Scientist: The target is a PfkB family carbohydrate kinase from Desulfosarcina: MKESQLQTESEILGFCEQIHSRGISYVLVSRGKAGLLLSSVEQRIKAVAPPVEVDSTVGAGDSVVGGFVLGHSRGKDLADCMRLACAAGTATAQTPGTGLCHRADVEAILPRVDLSKV

The starting binder is: MRIVLDNGDEIFIIDLDEIEKLIKEKGLTLEQAVALALKRSNPTSSPSVFDEDGYFLFPYPNFKPKSEWTEEDKEKIRKYYEERGVDVSKLGID

Backbone model:
């Protein structure tokens, strides 16, 4: 039932708005296999990766951050930053052990990331 | 985690489970939960996160090809994983 997800999402957005009110431009929420939620004062964007066999979550959050920051440093819009973040985190999650994402895996996942507005 | 971006803006990164714990299980008000989440996160400078060719350099904060990692980069990586309880001898960076 999606009603509980909507209430939880409203609580998450309230949490993000409080963080924005303290001068922080972006809040990135990792939601496990439900993907990523980015909040800013003007936009809220979800990114969902294709299902993958998870090997290890070590470093996946770091790869999410790395992908977002890479896109931002390259001047990409928030949607592309989110696509990079989601793809990098997914690529790392499917990598054995403490291995981190490889460029080829990130590039293969990028077009399969679904973006939507909140 | 709080990261300062190249333009000086900040991004705060948090897991959904942690938000839910802060709001629902600890009996905190929303304002208290936000204050606690921020207290647990110290802002860090945003290092260069990519080289000119766009290679991913993990872990945060440096996105260089592994072949280009300096000893300083390796030490940051070791410290990052040690703080998270990972046996760094298994990373193959020594």
């Amino acid at each position: 039932m999606k009603e509980s997800q909507l209430q939880t999402e409203s609580e998450i957005l309230g949490f993000c708005e409080q963080i924005h009110s303290r001068g922080i431009s972006y809040v990135l929420v990792s939601r496990g296999k439900a993907g990523l939620l980015l909040s800013s004062v003007e936009q809220r964007i979800k990114a969902v990766a294709p299902p993958v066999e998870v090997d290890s979550t070590v470093g996946a959050g770091d790869s999410v951050v790395g992908g977002f920051v890479l896109g931002h440093s390259r001047g990409k819009d928030l949607a592309d930053c989110m696509r990079l973040a989601c793809a990098a985190g997914t690529a790392t999650a499917q990598t054995p052990g403490t291995g981190l994402c490889h460029r080829a895996d990130v590039e293969a996942i990028l077009p399969r990331v679904d973006l939507s507005k909140v | 985690m709080r990261i300062v971006l190249d333009n000086g803006d900040e991004i705060f990164i948090i897991d959904l489970d942690e938000i839910e714990k802060l709001i629902k299980e600890k009996g905190l008000t929303l304002e208290q939960a936000v204050a606690l989440a921020l207290k647990r996160s110290n802002p860090t400078s945003s290092p260069s996160v990519f080289d000119e060719d766009g290679y991913f350099l993990f872990p945060y904060p440096n996105f260089k090809p592994k072949s280009e990692w300096t000893e300083e980069d390796k030490e940051k990586i070791r410290k990052y994983y040690e703080e998270r309880g990972v046996d760094v001898s298994k990373l193959g960076i020594d």

Colleague: Every structure and effect on binding here is a computed prediction, not a measurement.

Scientist: The first candidate has E10S, E20M and F50D. Binder E10 touches target I24 and pairs through its backbone with target S25 and Y26, E20 grazes target T8, and F50 rests on target L70. Is it predicted to be a stronger binder than the starting design?

Colleague: No, it is predicted to be far weaker. The binder shifts. S10 keeps the pairing but loses target I24, M20 reaches target L6, and D50 holds nothing steadily. A carboxylate is a poor partner for leucine, which may contribute. The starting design remains the parent.

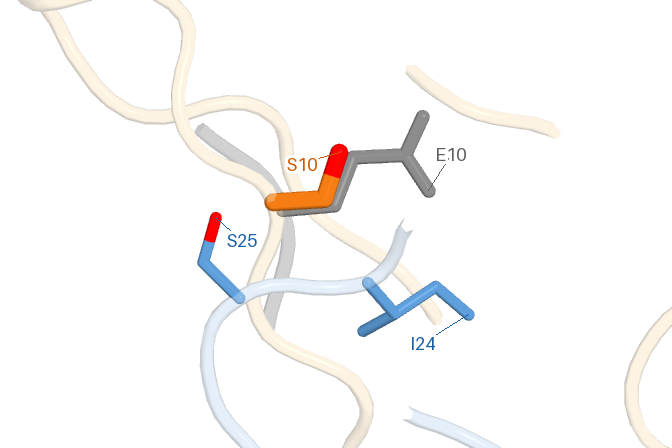
E10S near target I24 and S25, with the old side chain gray, the new one orange and target residues blue. These views use one predicted model apiece and draw its polar contacts as dashes; a bond that most other predictions lack is treated as absent in the text.

Scientist: Next come L30K, E31D and F58H. Binder L30 lies against target G14, F15 and Q18, E31 brushes target R22, and F58 meets target D62 and G66. Is this an improvement on the parent?

Colleague: No, a predicted step backward. The binder docks differently, with K30 hydrogen-bonding to the backbone of target S73, D31 forming a salt bridge with target R74, and H58 disengaged. These polar contacts apparently cannot replace the nonpolar packing.

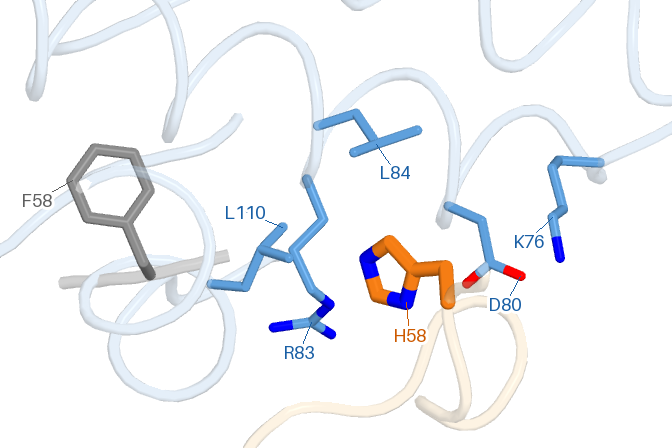
F58H near target K76, R83 and L84, with the old binder overlaid on the new pose.

Scientist: Evaluate L5F, E20D and L38A. Binder L5 contacts target Y26 and H72, E20 skims target T8, and L38 touches target I24.

Colleague: It probably underperforms the parent badly. No reliable placement emerges. Phenylalanine may crowd the target's rings, or alanine may leave its I24 uncovered.

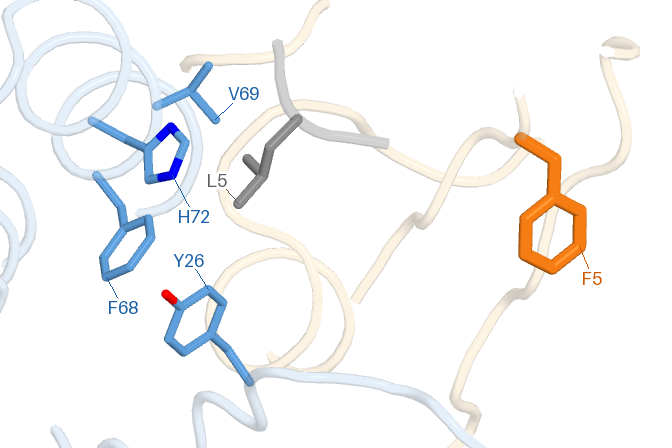
L5F near target Y26 and H72, overlaid on the parent's pose.

Scientist: Rank D6V, S46I and F50W against the parent. Binder D6 grazes target H72 and S73, S46 grazes target V69, and F50 sits on target L70.

Colleague: The parent is expected to bind far more strongly. The candidate's position is uncertain. Two polar loop residues turn hydrophobic as a ring grows, and their effects cannot be separated.

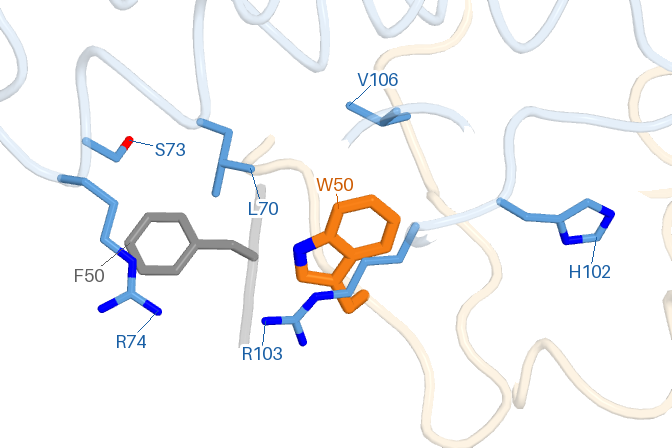
F50W near target L70, R103 and V106, overlaid on the parent's pose.

Scientist: Is a candidate with F12M, Y55R and Y80R expected to be stronger? Binder F12 touches target I19 and pairs with target Y26 and L28, Y55 brushes target R103, and Y80 hydrogen-bonds to target D62.

Colleague: No, it is predicted to be about equivalent, so the parent stays. M12 preserves the pairing and covers target I19 and I24, suggesting that a flexible hydrophobic chain can stand in for the ring. Neither arginine makes a lasting contact, so the bond to target D62 looks dispensable.

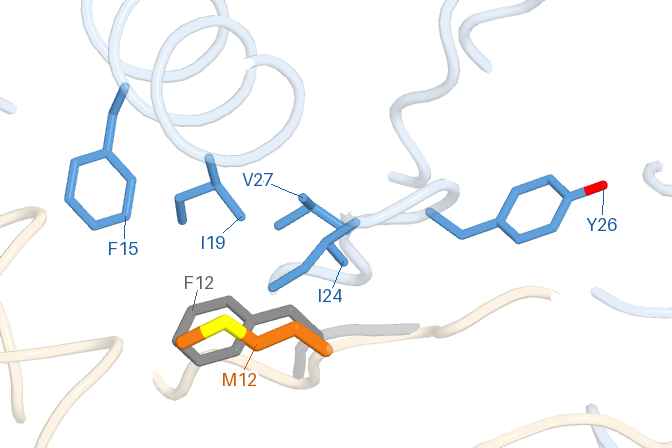
F12M near target F15, I19 and I24.

Scientist: Do I11E, D15H and L22M improve on the parent? Binder I11 nestles against target Y26, L28 and F68, D15 skims target V29 and S30, and L22 skims target F15.

Colleague: No, they are a large predicted setback, with no dependable docking. I suspect I11E most, since burying a charge among hydrophobic side chains is costly.

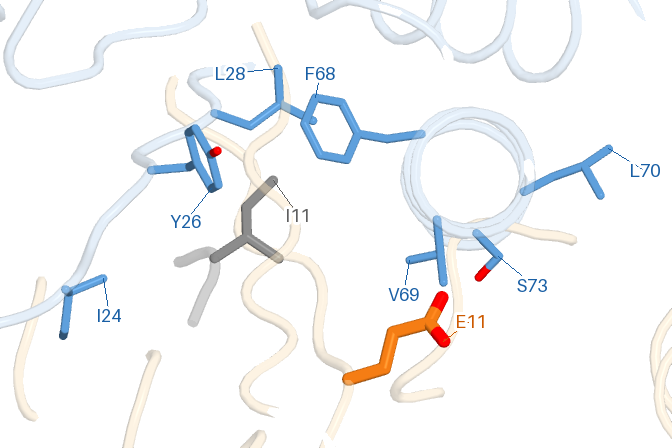
I11E near target Y26, L28 and F68, overlaid on the parent's pose.

Scientist: How do N7R, L30F and F63Y fare? Binder N7 touches target H72, L30 meets target G14, F15 and Q18, and F63 has no stable contact.

Colleague: They probably underperform the parent. In a different arrangement, R7 hydrogen-bonds to target Q7, F30 lands on target V69 and S73, and Y63 stays free. The contacts don't reveal what drives the move.

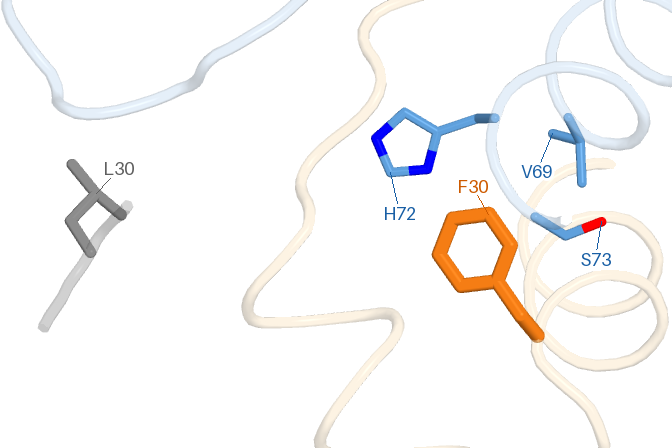
L30F near target V69 and S73, with the old binder overlaid on the new pose.

Scientist: Which is predicted to bind more strongly, the parent or a candidate with L5Q, V34I and G92D? Binder L5 rests on target Y26 and H72, V34 on target F15, Q18, I19 and R22, and G92 on nothing consistently.

Colleague: The parent, by prediction. The binder slides, Q5 and D92 make no firm contact, and I34 keeps only target F15 and Q18. Binder I11 also loses target L28, so thinner hydrophobic packing is a plausible cause.

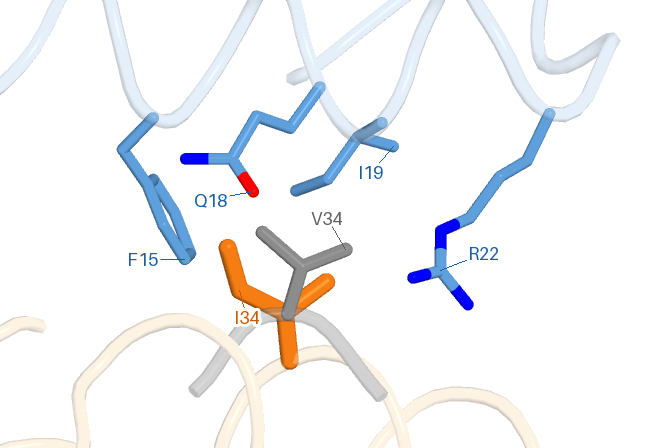
V34I near target F15, Q18, I19 and R22.

Scientist: Is a candidate with D9E, F12Y and I14N predicted to be stronger? Binder D9 hydrogen-bonds to target S25. F12 and I14 touch target I19 and F15, respectively, while their backbones pair with the target strand between Y26 and S30.

Colleague: No, it is modelled as far weaker, without a trustworthy pose. Adding a hydroxyl and an amide to the strand's hydrophobic face may make it harder to bury.

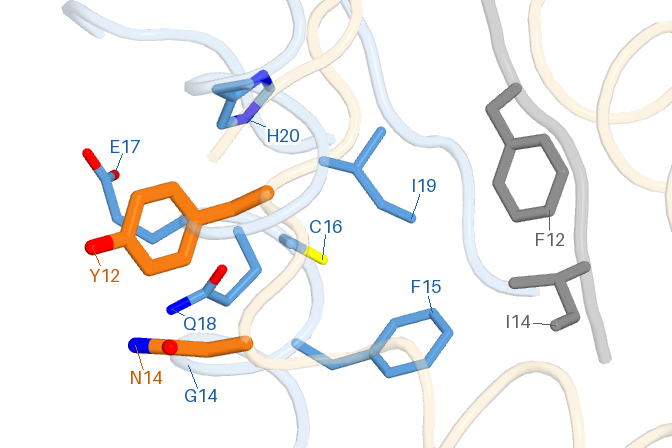
F12Y and I14N near target F15 and I19, overlaid on the parent's pose.

Scientist: Are D6L, F12V and F50W an improvement? Binder D6 brushes target H72 and S73, F12 covers target I19 from the paired strand, and F50 touches target L70.

Colleague: No, a large step backward in the prediction, and the placement is unresolved. Valine may be too short for target I19. This is also another poor result with a hydrophobic residue replacing binder D6, which may help shape its loop.

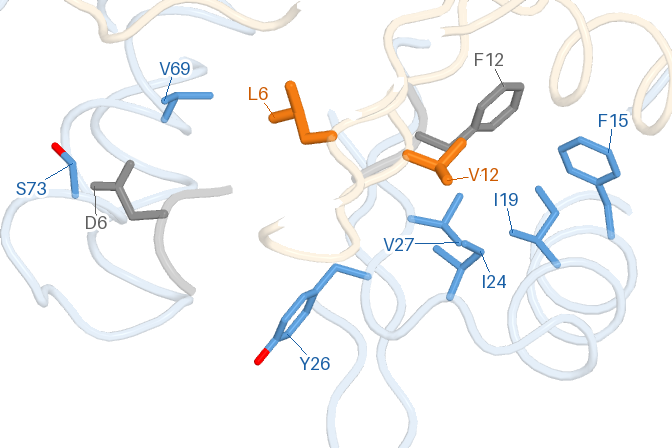
F12V and D6L, with target I19, I24, V69 and S73.

Scientist: Evaluate S48A, F50W and F56L. Binder S48 has no steady partner, F50 touches target L70, and F56 touches target L70 and C101.

Colleague: It probably outperforms the parent, and takes its place. A48 tucks against target G66, V69 and L70, while W50 spans target L70, R103 and V106. L56 meets target G66 and forms a backbone hydrogen bond with target C101, and binder D53 gains one to target H102. Small and broad nonpolar groups seem to fit together here. No single substitution earns the credit, though the earlier losses with W50 now look due to its companions.

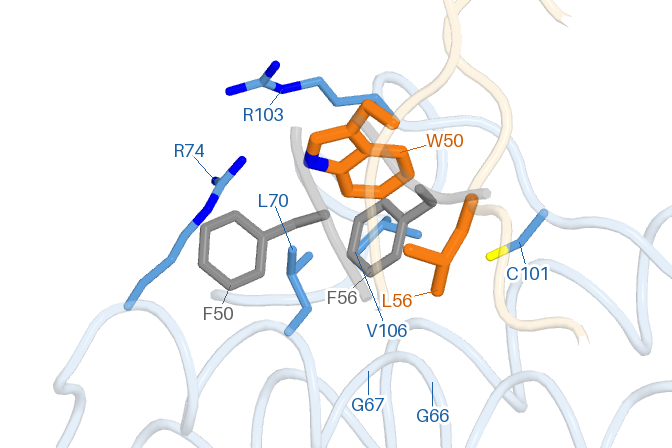
F56L and F50W near target G66, L70, C101, R103 and V106.

Scientist: Rank W50F, L56F and Y60P against this new parent. Binder W50 covers target L70, R103 and V106, L56 holds target G66 and C101, and Y60 touches target D62.

Colleague: The parent is predicted to bind more strongly. F50 reaches only target L70, F56 meets target S63 and G66 without the backbone bond, and P60 loses contact. A48 alone thus seems insufficient, although the proline complicates the comparison.

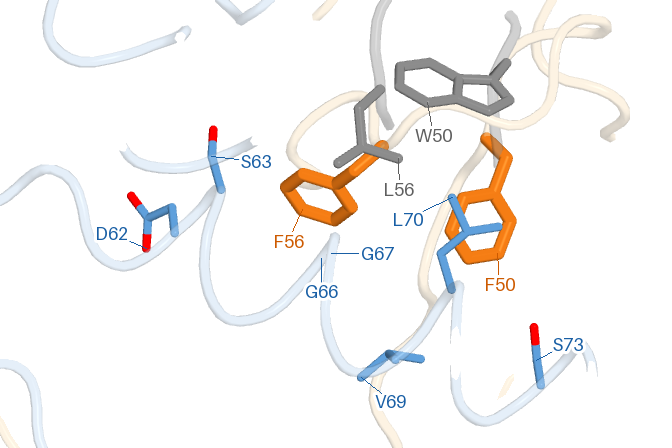
L56F and W50F near target S63, G66 and L70.

Scientist: Are K24N, T29Q and L30W expected to make a stronger binder? Binder K24 and T29 have no consistent contacts, and L30 now lies on target L6 and F15.

Colleague: Yes, stronger in the prediction, and this becomes the parent. W30 spreads across target Q7, I12 and F15, and binder E31 joins it on that phenylalanine. N24 stays free and Q29 only grazes target Q5. The broad indole is the likeliest contributor, though it isn't tested alone, and phenylalanine there, with other substitutions, brought no gain.

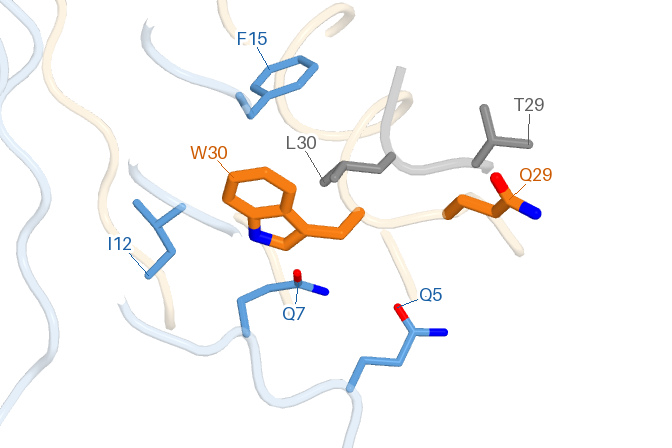
L30W and T29Q near target Q5, Q7, I12 and F15, with the old binder overlaid on the new pose.

Scientist: Would I14K, I23L and F58H improve on it? Binder I14 covers target V27 and V29 and pairs with target L28 and S30. I23 touches target Q5, and F58 lies on target V65, G66 and V69.

Colleague: No, a large computed step backward, with no convincing docking. Lysine and histidine bring polarity to two valine-lined patches, which likely disfavors both.

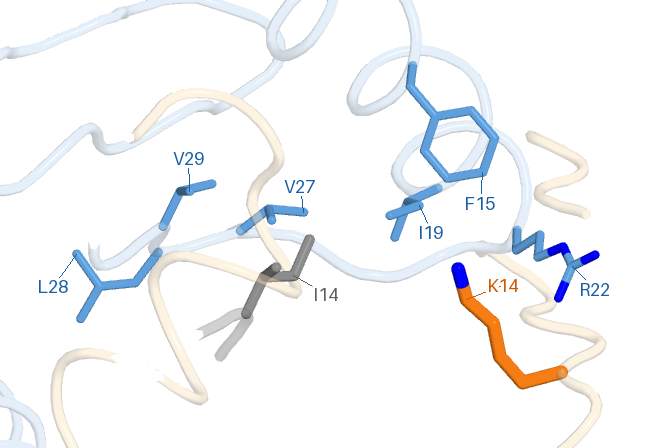
I14K near target V27 and V29, overlaid on the parent's pose.

Scientist: Assess I23L, W30T and D53I. Binder I23 meets target Q5, W30 covers target Q7, I12 and F15, and D53 has a backbone hydrogen bond to target H102.

Colleague: It probably falls far short of the parent. The binder sits differently, with T30 on target S73 and both L23 and I53 disengaged. Threonine offers little of the indole's surface, so an anchor may be gone.

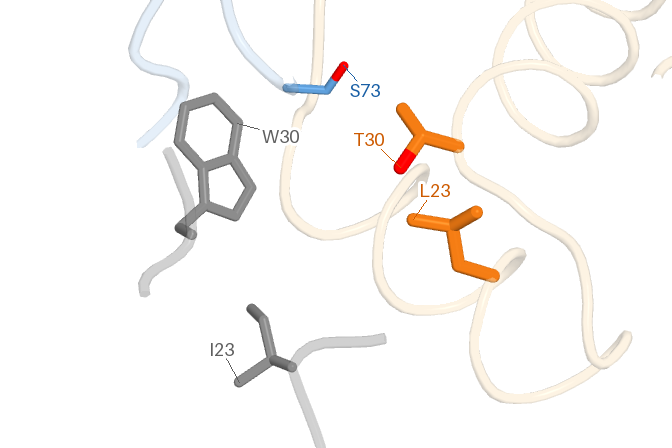
W30T and I23L with target S73, the old binder overlaid on the new pose.

Scientist: Where do E10D, W50F and Y55F rank? Binder E10 pairs with target S25 and Y26, W50 spans target L70, R103 and V106, and Y55 touches target L100 and H102.

Colleague: The parent is expected to be far stronger. In another pose, D10 pairs with target S30, F50 lies among target G67, L70, L84, A88 and C101, and F55 meets target R103. The ring finds many neighbors, but the original strand alignment is lost, which may matter more.

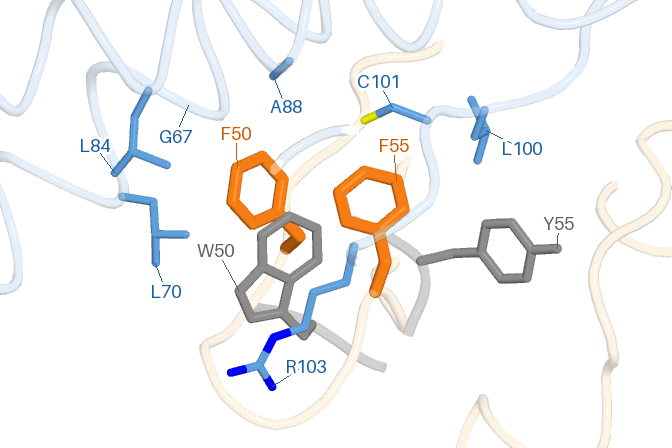
W50F and Y55F near target L70, L84, C101 and R103.

Scientist: Is a candidate with D6S, I14M and L38W modelled as stronger? Binder D6 skims target H72 and S73, I14 covers target V27 and V29 from the paired strand, and L38 touches target I24.

Colleague: No, it is predicted to be far weaker. S6 and M14 keep those contacts, and W38 adds target I19 and R22. Binder W30 loses target I12 and binder V34 loses target F15, perhaps through crowding, but the contacts don't explain so large a drop.

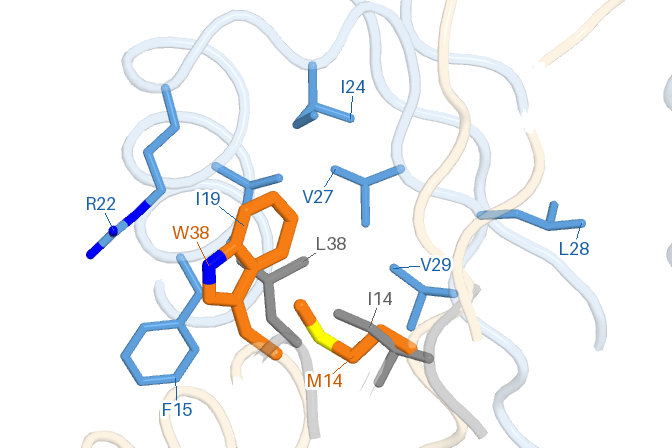
I14M and L38W near target I19, R22, I24, V27 and V29.

Scientist: Which design is best overall?

Colleague: The one carrying K24N, T29Q, L30W, S48A, F50W and F56L. It has a confidently modelled interface and is predicted to bind far better than the start: MRIVLDNGDEIFIIDLDEIEKLINEKGLQWEQAVALALKRSNPTSSPAVWDEDGYLLFPYPNFKPKSEWTEEDKEKIRKYYEERGVDVSKLGID

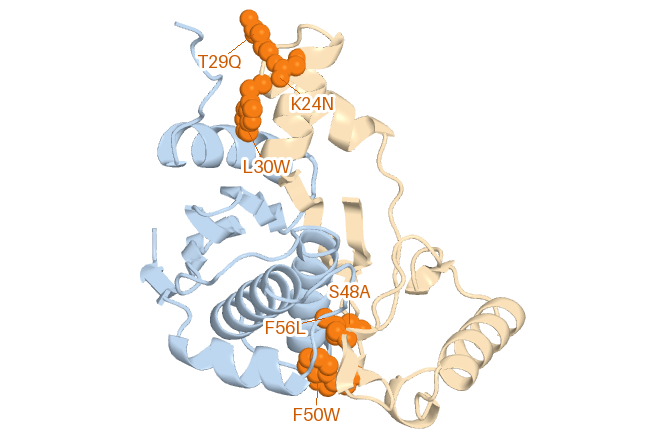
The final complex, with the target pale blue, the binder pale orange and side chains that differ from the start as orange spheres.

Scientist: What does this target want from a binder?

Colleague: The predictions favor a binder strand, residues 10 to 16, paired along target S25 to S30. Its side chains are best kept hydrophobic where they face the target: isoleucine at 11, 13 and 14, and phenylalanine or perhaps methionine at 12.

On one flank, they favor tryptophan at binder 30 over target I12 and F15, with modest nonpolar residues at 34 and 38. On the other, they favor leucine at binder 5 against target Y26, alanine at 48 and phenylalanine at 58 by target G66 and V69, tryptophan at 50 across target L70, R103 and V106, and leucine at 56 beside target C101.

They disfavor polar or charged groups on these patches, replacing binder D6, and changes that move the paired strand, even when new contacts appear. Because the substitutions come in groups, each single preference remains an inference.